A nanobody interface with a bacterial BamE domain protein

The starting design was a 117-residue nanobody that laid its CDR3 loop and neighbouring framework against the strands of its target, a bacterial outer membrane protein assembly factor BamE domain-containing protein. All structures and binding effects described here, however plausible, were computed rather than measured.

Target sequence: MIACSRSFEHQPIGEGNVRMLVTAILLVGCAHVGSNFDATSLDWLREGTTKQEIQQKLGTPLRVGSDGGLPTWTYGYYEYRLFGDSNNKDLVLRFASDGTVKSWTFATTFPEEKKKLDPALQP

Starting design: EVQLVESGGGLVQPGGSLRLSCVGSGRTLEGFYTGWYRQAPGQEPEFLARIDTGGSITYADSVKGRFTISRDLAKSTVYLQMDYLKPEDTAVYYCNAINIDEPDFAWGQGTQVTVSS

Residues are numbered sequentially along each chain, without an antibody scheme. Binder W107 lay against target G29, C30, A31, R81 and L82 and hydrogen-bonded to the backbone of Y80. Binder Y33, I98 and I100 gathered around target V33, while binder E44 and D101 formed salt bridges with target R6 and R63, respectively. This design served as the initial lead.

The first mutation, D104→E, lengthened an acidic CDR3 residue that had no steady target contact. The binder ended up binding worse in the prediction. No reliable pose emerged, and the original contacts did not explain the loss.

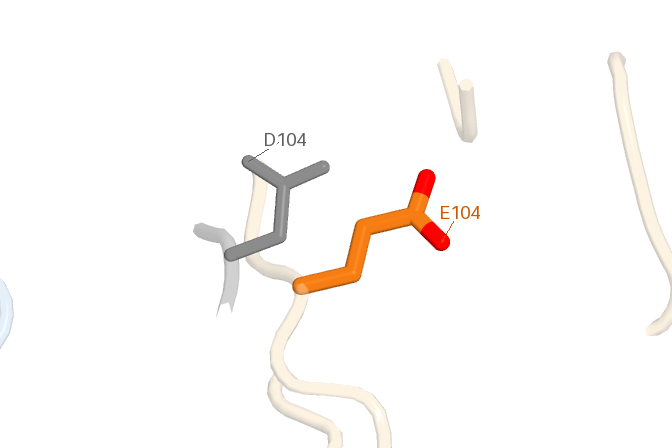
D104→E, with the old side chain gray and the new one orange; target residues, blue in close-ups, are too distant to appear. These views use one predicted model apiece and draw its polar contacts as dashes; the discussion ignores those that don't recur across predictions.

R50→F/I100→E replaced a CDR2 arginine that hydrogen-bonded to the backbone of target H32 and an isoleucine resting on target V33 and Y78. With both installed, the nanobody was predicted to be an inferior binder. Its placement was uncertain; either the lost hydrogen-bond donor or a charge beside nonpolar side chains could have been responsible.

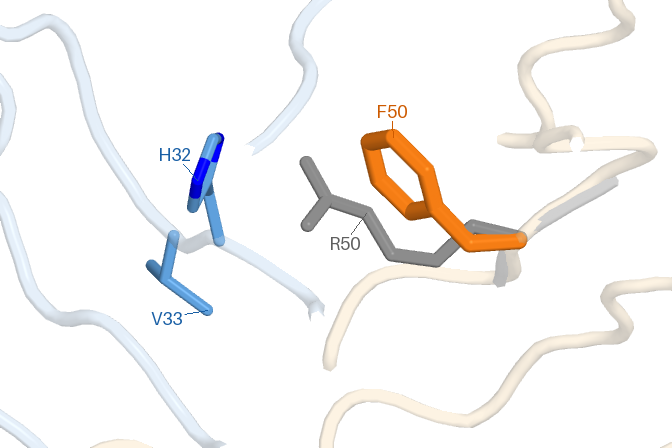
R50→F laid onto the earlier pose, with target H32 and V33.

I100→T alone put a smaller, polar residue at the contact with target V33 and Y78. The binder bearing it greatly underperformed the current lead in the model. It could not be placed reliably, perhaps because this loop depended on the isoleucine's nonpolar bulk.

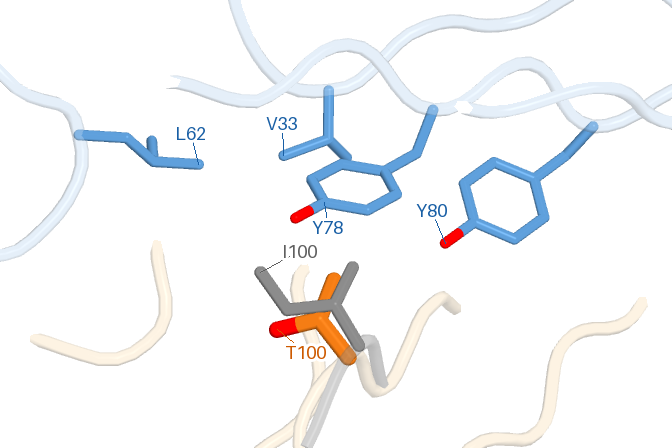
I100→T laid onto the earlier pose, with target V33, L62, Y78 and Y80.

R50→Y/F105→L altered the binder's contacts with the target H32 backbone and Y80, respectively. Were the binder to adopt both, the expected result would be a large loss of binding. Without a dependable pose, the removal of the arginine and of the aromatic ring remained equally plausible causes.

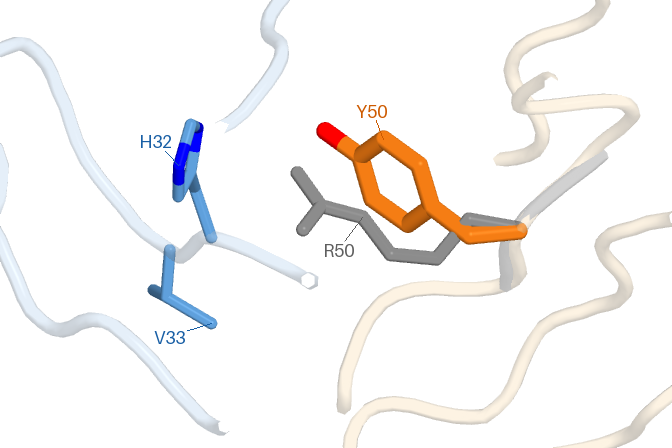
R50→Y laid onto the earlier pose, beside target H32 and V33.

R50→K/Y59→M/I98→Q/I100→V changed the same arginine, a tyrosine without steady contact, and both isoleucines covering target V33, Y78 and Y80. According to the model, the combination likely diminished binding severely. The pose was unresolved; thinner hydrophobic cover was a possible cause, although no mutation was isolated.

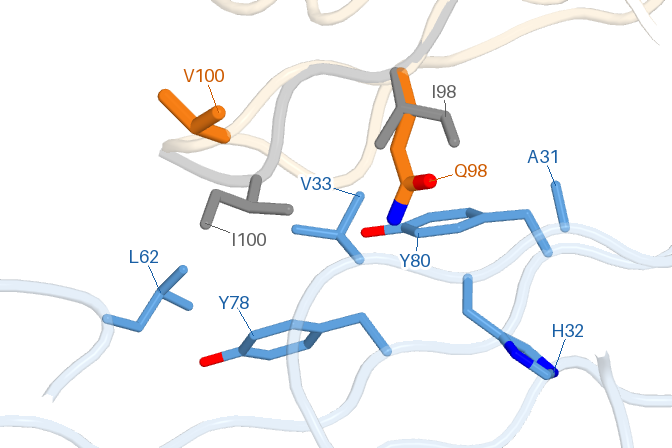
I98→Q/I100→V laid onto the earlier pose, with target A31, H32, V33, L62, Y78 and Y80.

F105→N exchanged the CDR3 ring lying against target Y80 for a small amide. Predicted binding strength seemed higher than for the current lead, and the mutation was carried forward. N105 still touched Y80, while binder N96 gained contact with target A31, and binder I98 with A31 and H32. A smaller residue may have let the loop settle closer to that strand.

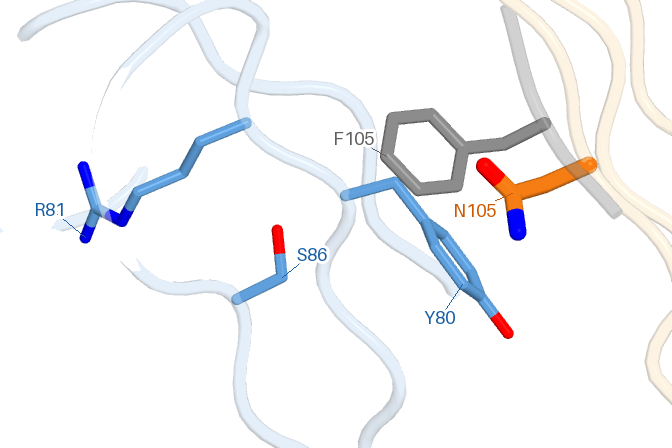
F105→N beside target Y80, R81 and S86.

I100→T was then tried on this new lead, where the isoleucine still met target V33 and Y78. The binder ended up with far worse predicted binding. No credible pose was found, suggesting that N105 did not compensate for reduced packing at position 100.

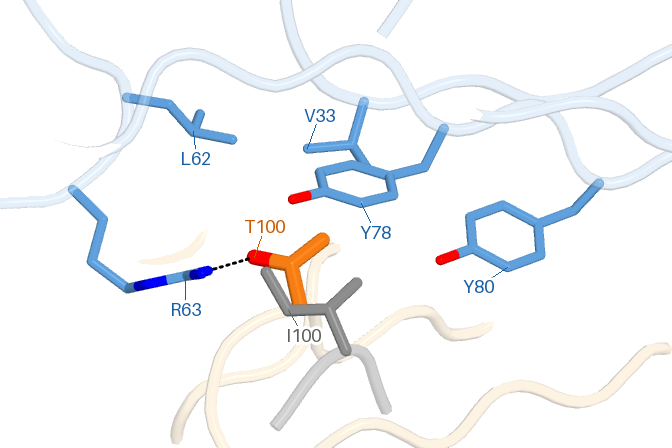
I100→T among target V33, L62, R63, Y78 and Y80.

Y33→F/N96→D removed a hydroxyl from the CDR1 residue on target V33 and charged the residue on target A31. With these installed, the nanobody proved a far inferior binder in the model. Its position was undetermined, but burying a carboxylate against alanine could have been costly.

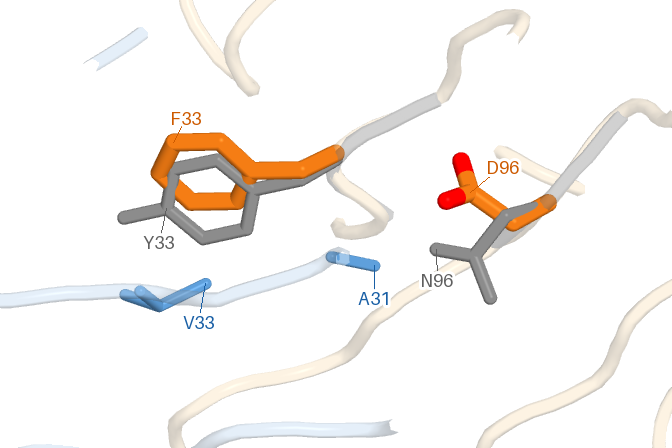
Y33→F/N96→D laid onto the earlier pose, with target A31 and V33.

I98→V trimmed one carbon from a side chain touching target A31, H32, V33 and Y80. The binder bearing it was predicted to fall far short of the current lead. Although no pose was trustworthy, so large an effect suggested that isoleucine closely filled the space between these residues.

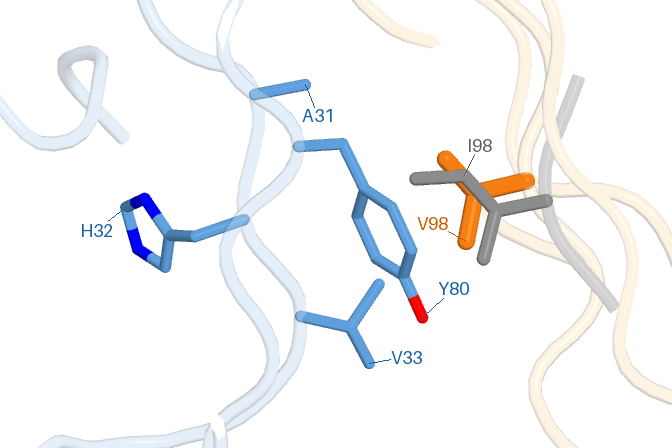
I98→V among target A31, H32, V33 and Y80.

N96→W/D104→E placed a bulky ring at the contact with target A31 and lengthened the aspartate that lacked a steady partner. Were the binder to take on this pair, a large loss of binding would be expected. The complex was not confidently modelled; tryptophan may have been too large for the site.

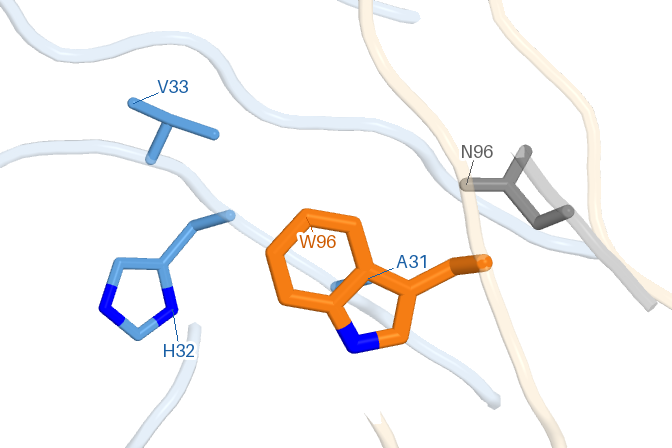
N96→W beside target A31, H32 and V33.

In T58→A/N99→D/I100→M/N105→F, binder T58 had touched target M1, N99 had no steady partner, I100 had met V33 and Y78, and N105 had met Y80. The model indicated that the set likely weakened binding greatly. No clear pose resulted. Restoring phenylalanine reversed an earlier gain, but the other mutations could also have contributed.

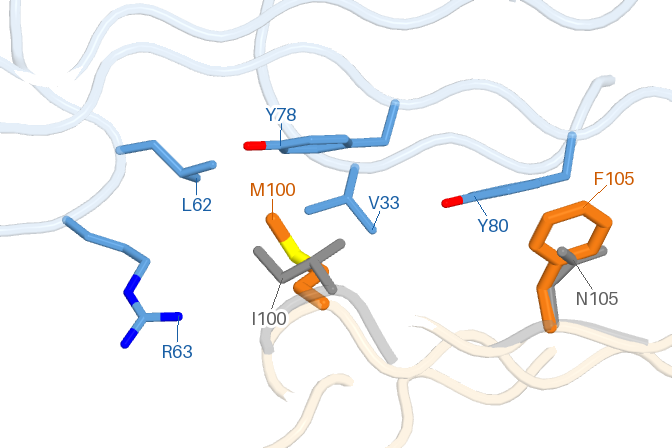
I100→M/N105→F laid onto the earlier pose, with target V33, L62, R63, Y78 and Y80.

D101→Q neutralised the CDR3 residue salt-bridged to target R63. Computed binding strength appeared lower than for the current lead. Glutamine only grazed R63 and the pose shifted: binder I100 gained target Y80, but binder N96 lost A31 and I98 lost H32. The salt bridge had probably helped position this version of the loop.

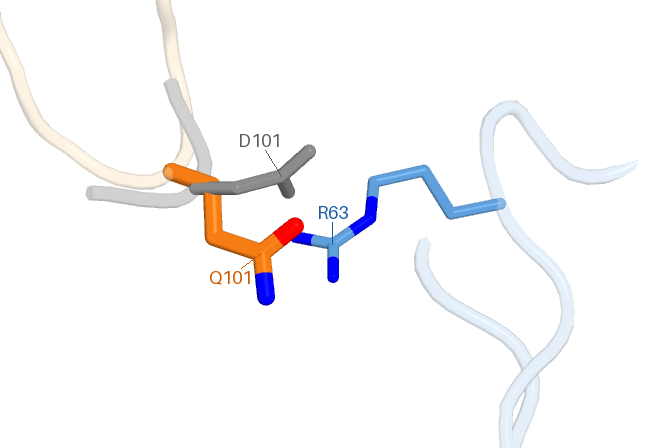
D101→Q beside target R63.

D104→E/N105→G lengthened the unengaged aspartate and removed the side chain resting on target Y80. The binder ended up binding better in the prediction and became the current lead. In a shifted pose, G105 scarcely met Y80, but E104 made a backbone hydrogen bond to it. Binder E44 gained contact with target L27, and binder W107 packed against target C30 as Y37 lost it. Since D104→E alone had been unfavourable in the starting design, glycine's flexibility may have permitted the new bond.

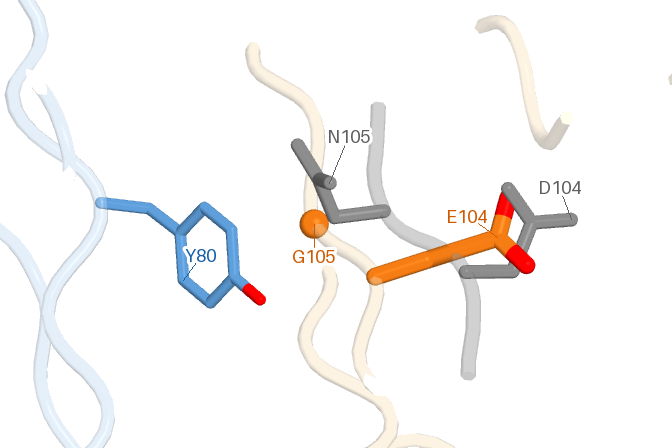
D104→E/N105→G beside target Y80.

R50→K/G105→P shortened the arginine, which now rested on target M1, and stiffened the position skimming target Y80. With both installed, the nanobody was predicted to be a much poorer binder. P105 packed against Y80 and K50 brushed target H32, but binder I98 lost A31 and H32, and E44 lost L27. Proline may have drawn the loop away from the strand, though lysine could have shared the blame.

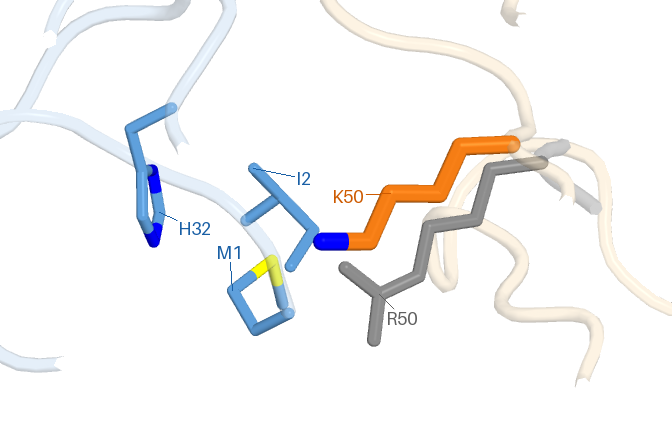
R50→K near target M1, I2 and H32.

D101→Y substituted an aromatic ring for the acid paired with target R63. The binder bearing it substantially underperformed the current lead in the model. It had no well-defined pose, possibly because nothing in this loop made up for the lost salt bridge.

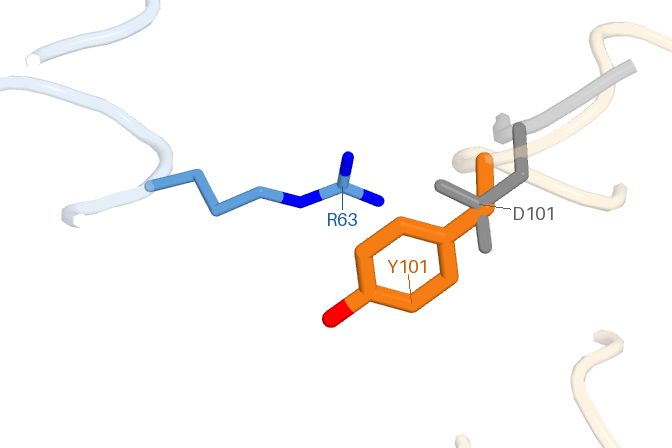
D101→Y laid onto the earlier pose, beside target R63.

N96→Q extended the amide touching target A31 by one methylene. Were the binder to carry it, the predicted result would be a steep loss of binding. Its placement was unreliable, but the outcome suggested little spare room beside A31.

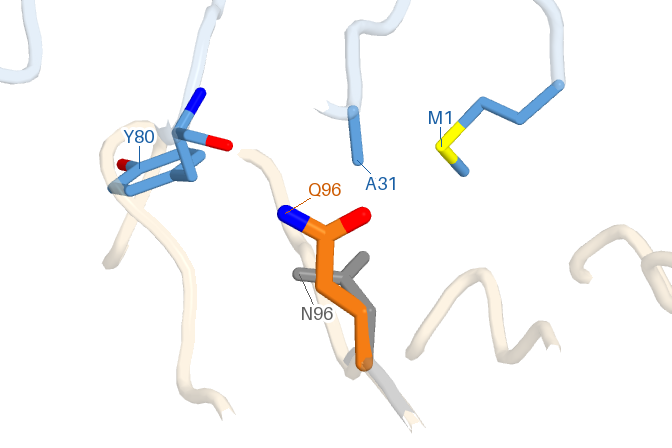
N96→Q laid onto the earlier pose, with target M1, A31 and Y80.

G54→D/I100→T/D101→Y/P103→V changed a CDR2 glycine without steady contact, the isoleucine on target V33, R63 and Y78, the aspartate paired with R63, and a proline on Y78. From the model, the combination likely enhanced binding, and it became the current lead. Binder T100 packed against target V33, L62 and Y78 and hydrogen-bonded to R63, against which Y101 now lay. Binder V103 touched target Y78 and N88 and made a backbone hydrogen bond to Y80, while D54 stayed unengaged.

Both I100→T and D101→Y had been strongly unfavourable alone. Replacing proline frees a backbone NH, which may have secured the loop so that threonine and tyrosine could engage R63 together, although no variant isolated that effect.

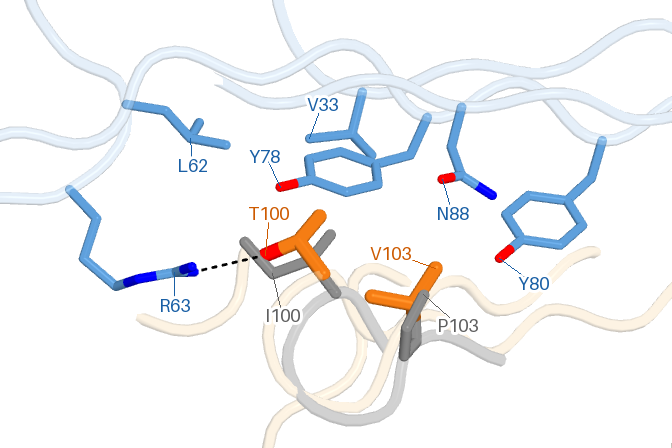
I100→T/P103→V among target V33, L62, R63, Y78, Y80 and N88.

Y33→N/N96→K/T100→D/V103→P altered the residues on target V33 and A31, the threonine bonded to target R63, and the valine bonded to target Y80. The binder ended up far worse in predicted binding. No convincing pose remained. Proline's missing NH, the lost aromatic ring and new charges at packed positions were all possible causes.

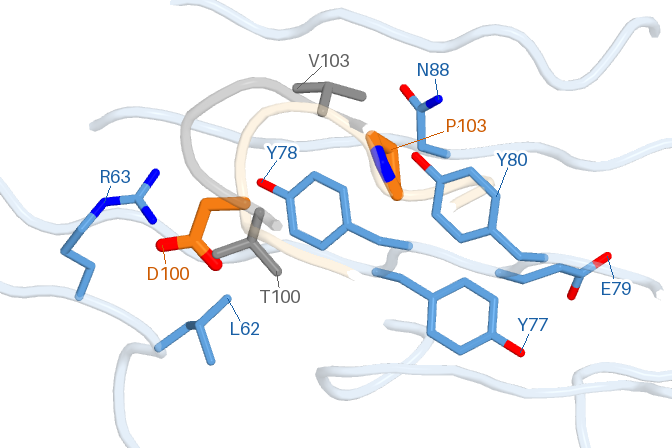
T100→D/V103→P laid onto the earlier pose, with target residues including L62, R63, Y78, Y80 and N88.

The best design overall therefore carried G54→D/I100→T/D101→Y/P103→V/D104→E/F105→G. It was predicted to bind far better than the starting design, with moderate confidence in its interface.

Final design: EVQLVESGGGLVQPGGSLRLSCVGSGRTLEGFYTGWYRQAPGQEPEFLARIDTDGSITYADSVKGRFTISRDLAKSTVYLQMDYLKPEDTAVYYCNAINTYEVEGAWGQGTQVTVSS

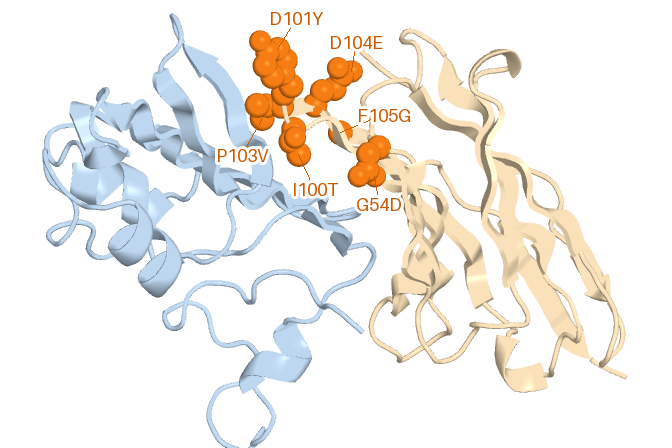
The final complex, with the target pale blue, the binder pale orange and side chains differing from the start as orange spheres.

Taken together, the predictions favoured a binder that covered target A31, V33 and Y78 with closely fitting side chains and met Y80 through backbone hydrogen bonds. Binder Y33, R50 and W107 persisted in the interface, although none was tested alone. The model preferred asparagine at 96, isoleucine at 98 and a small residue at 105, best of all glycine alongside E104. Target R63 could be met by D101 with isoleucine at 100 or, more favourably, by T100 and Y101 in the combination that included V103. The predictions disfavoured larger or charged residues at 96, a shortened side chain at 98, variants with an acid at 100 or proline at 105, and isolated changes at 100 or 101, whose value depended on the surrounding loop.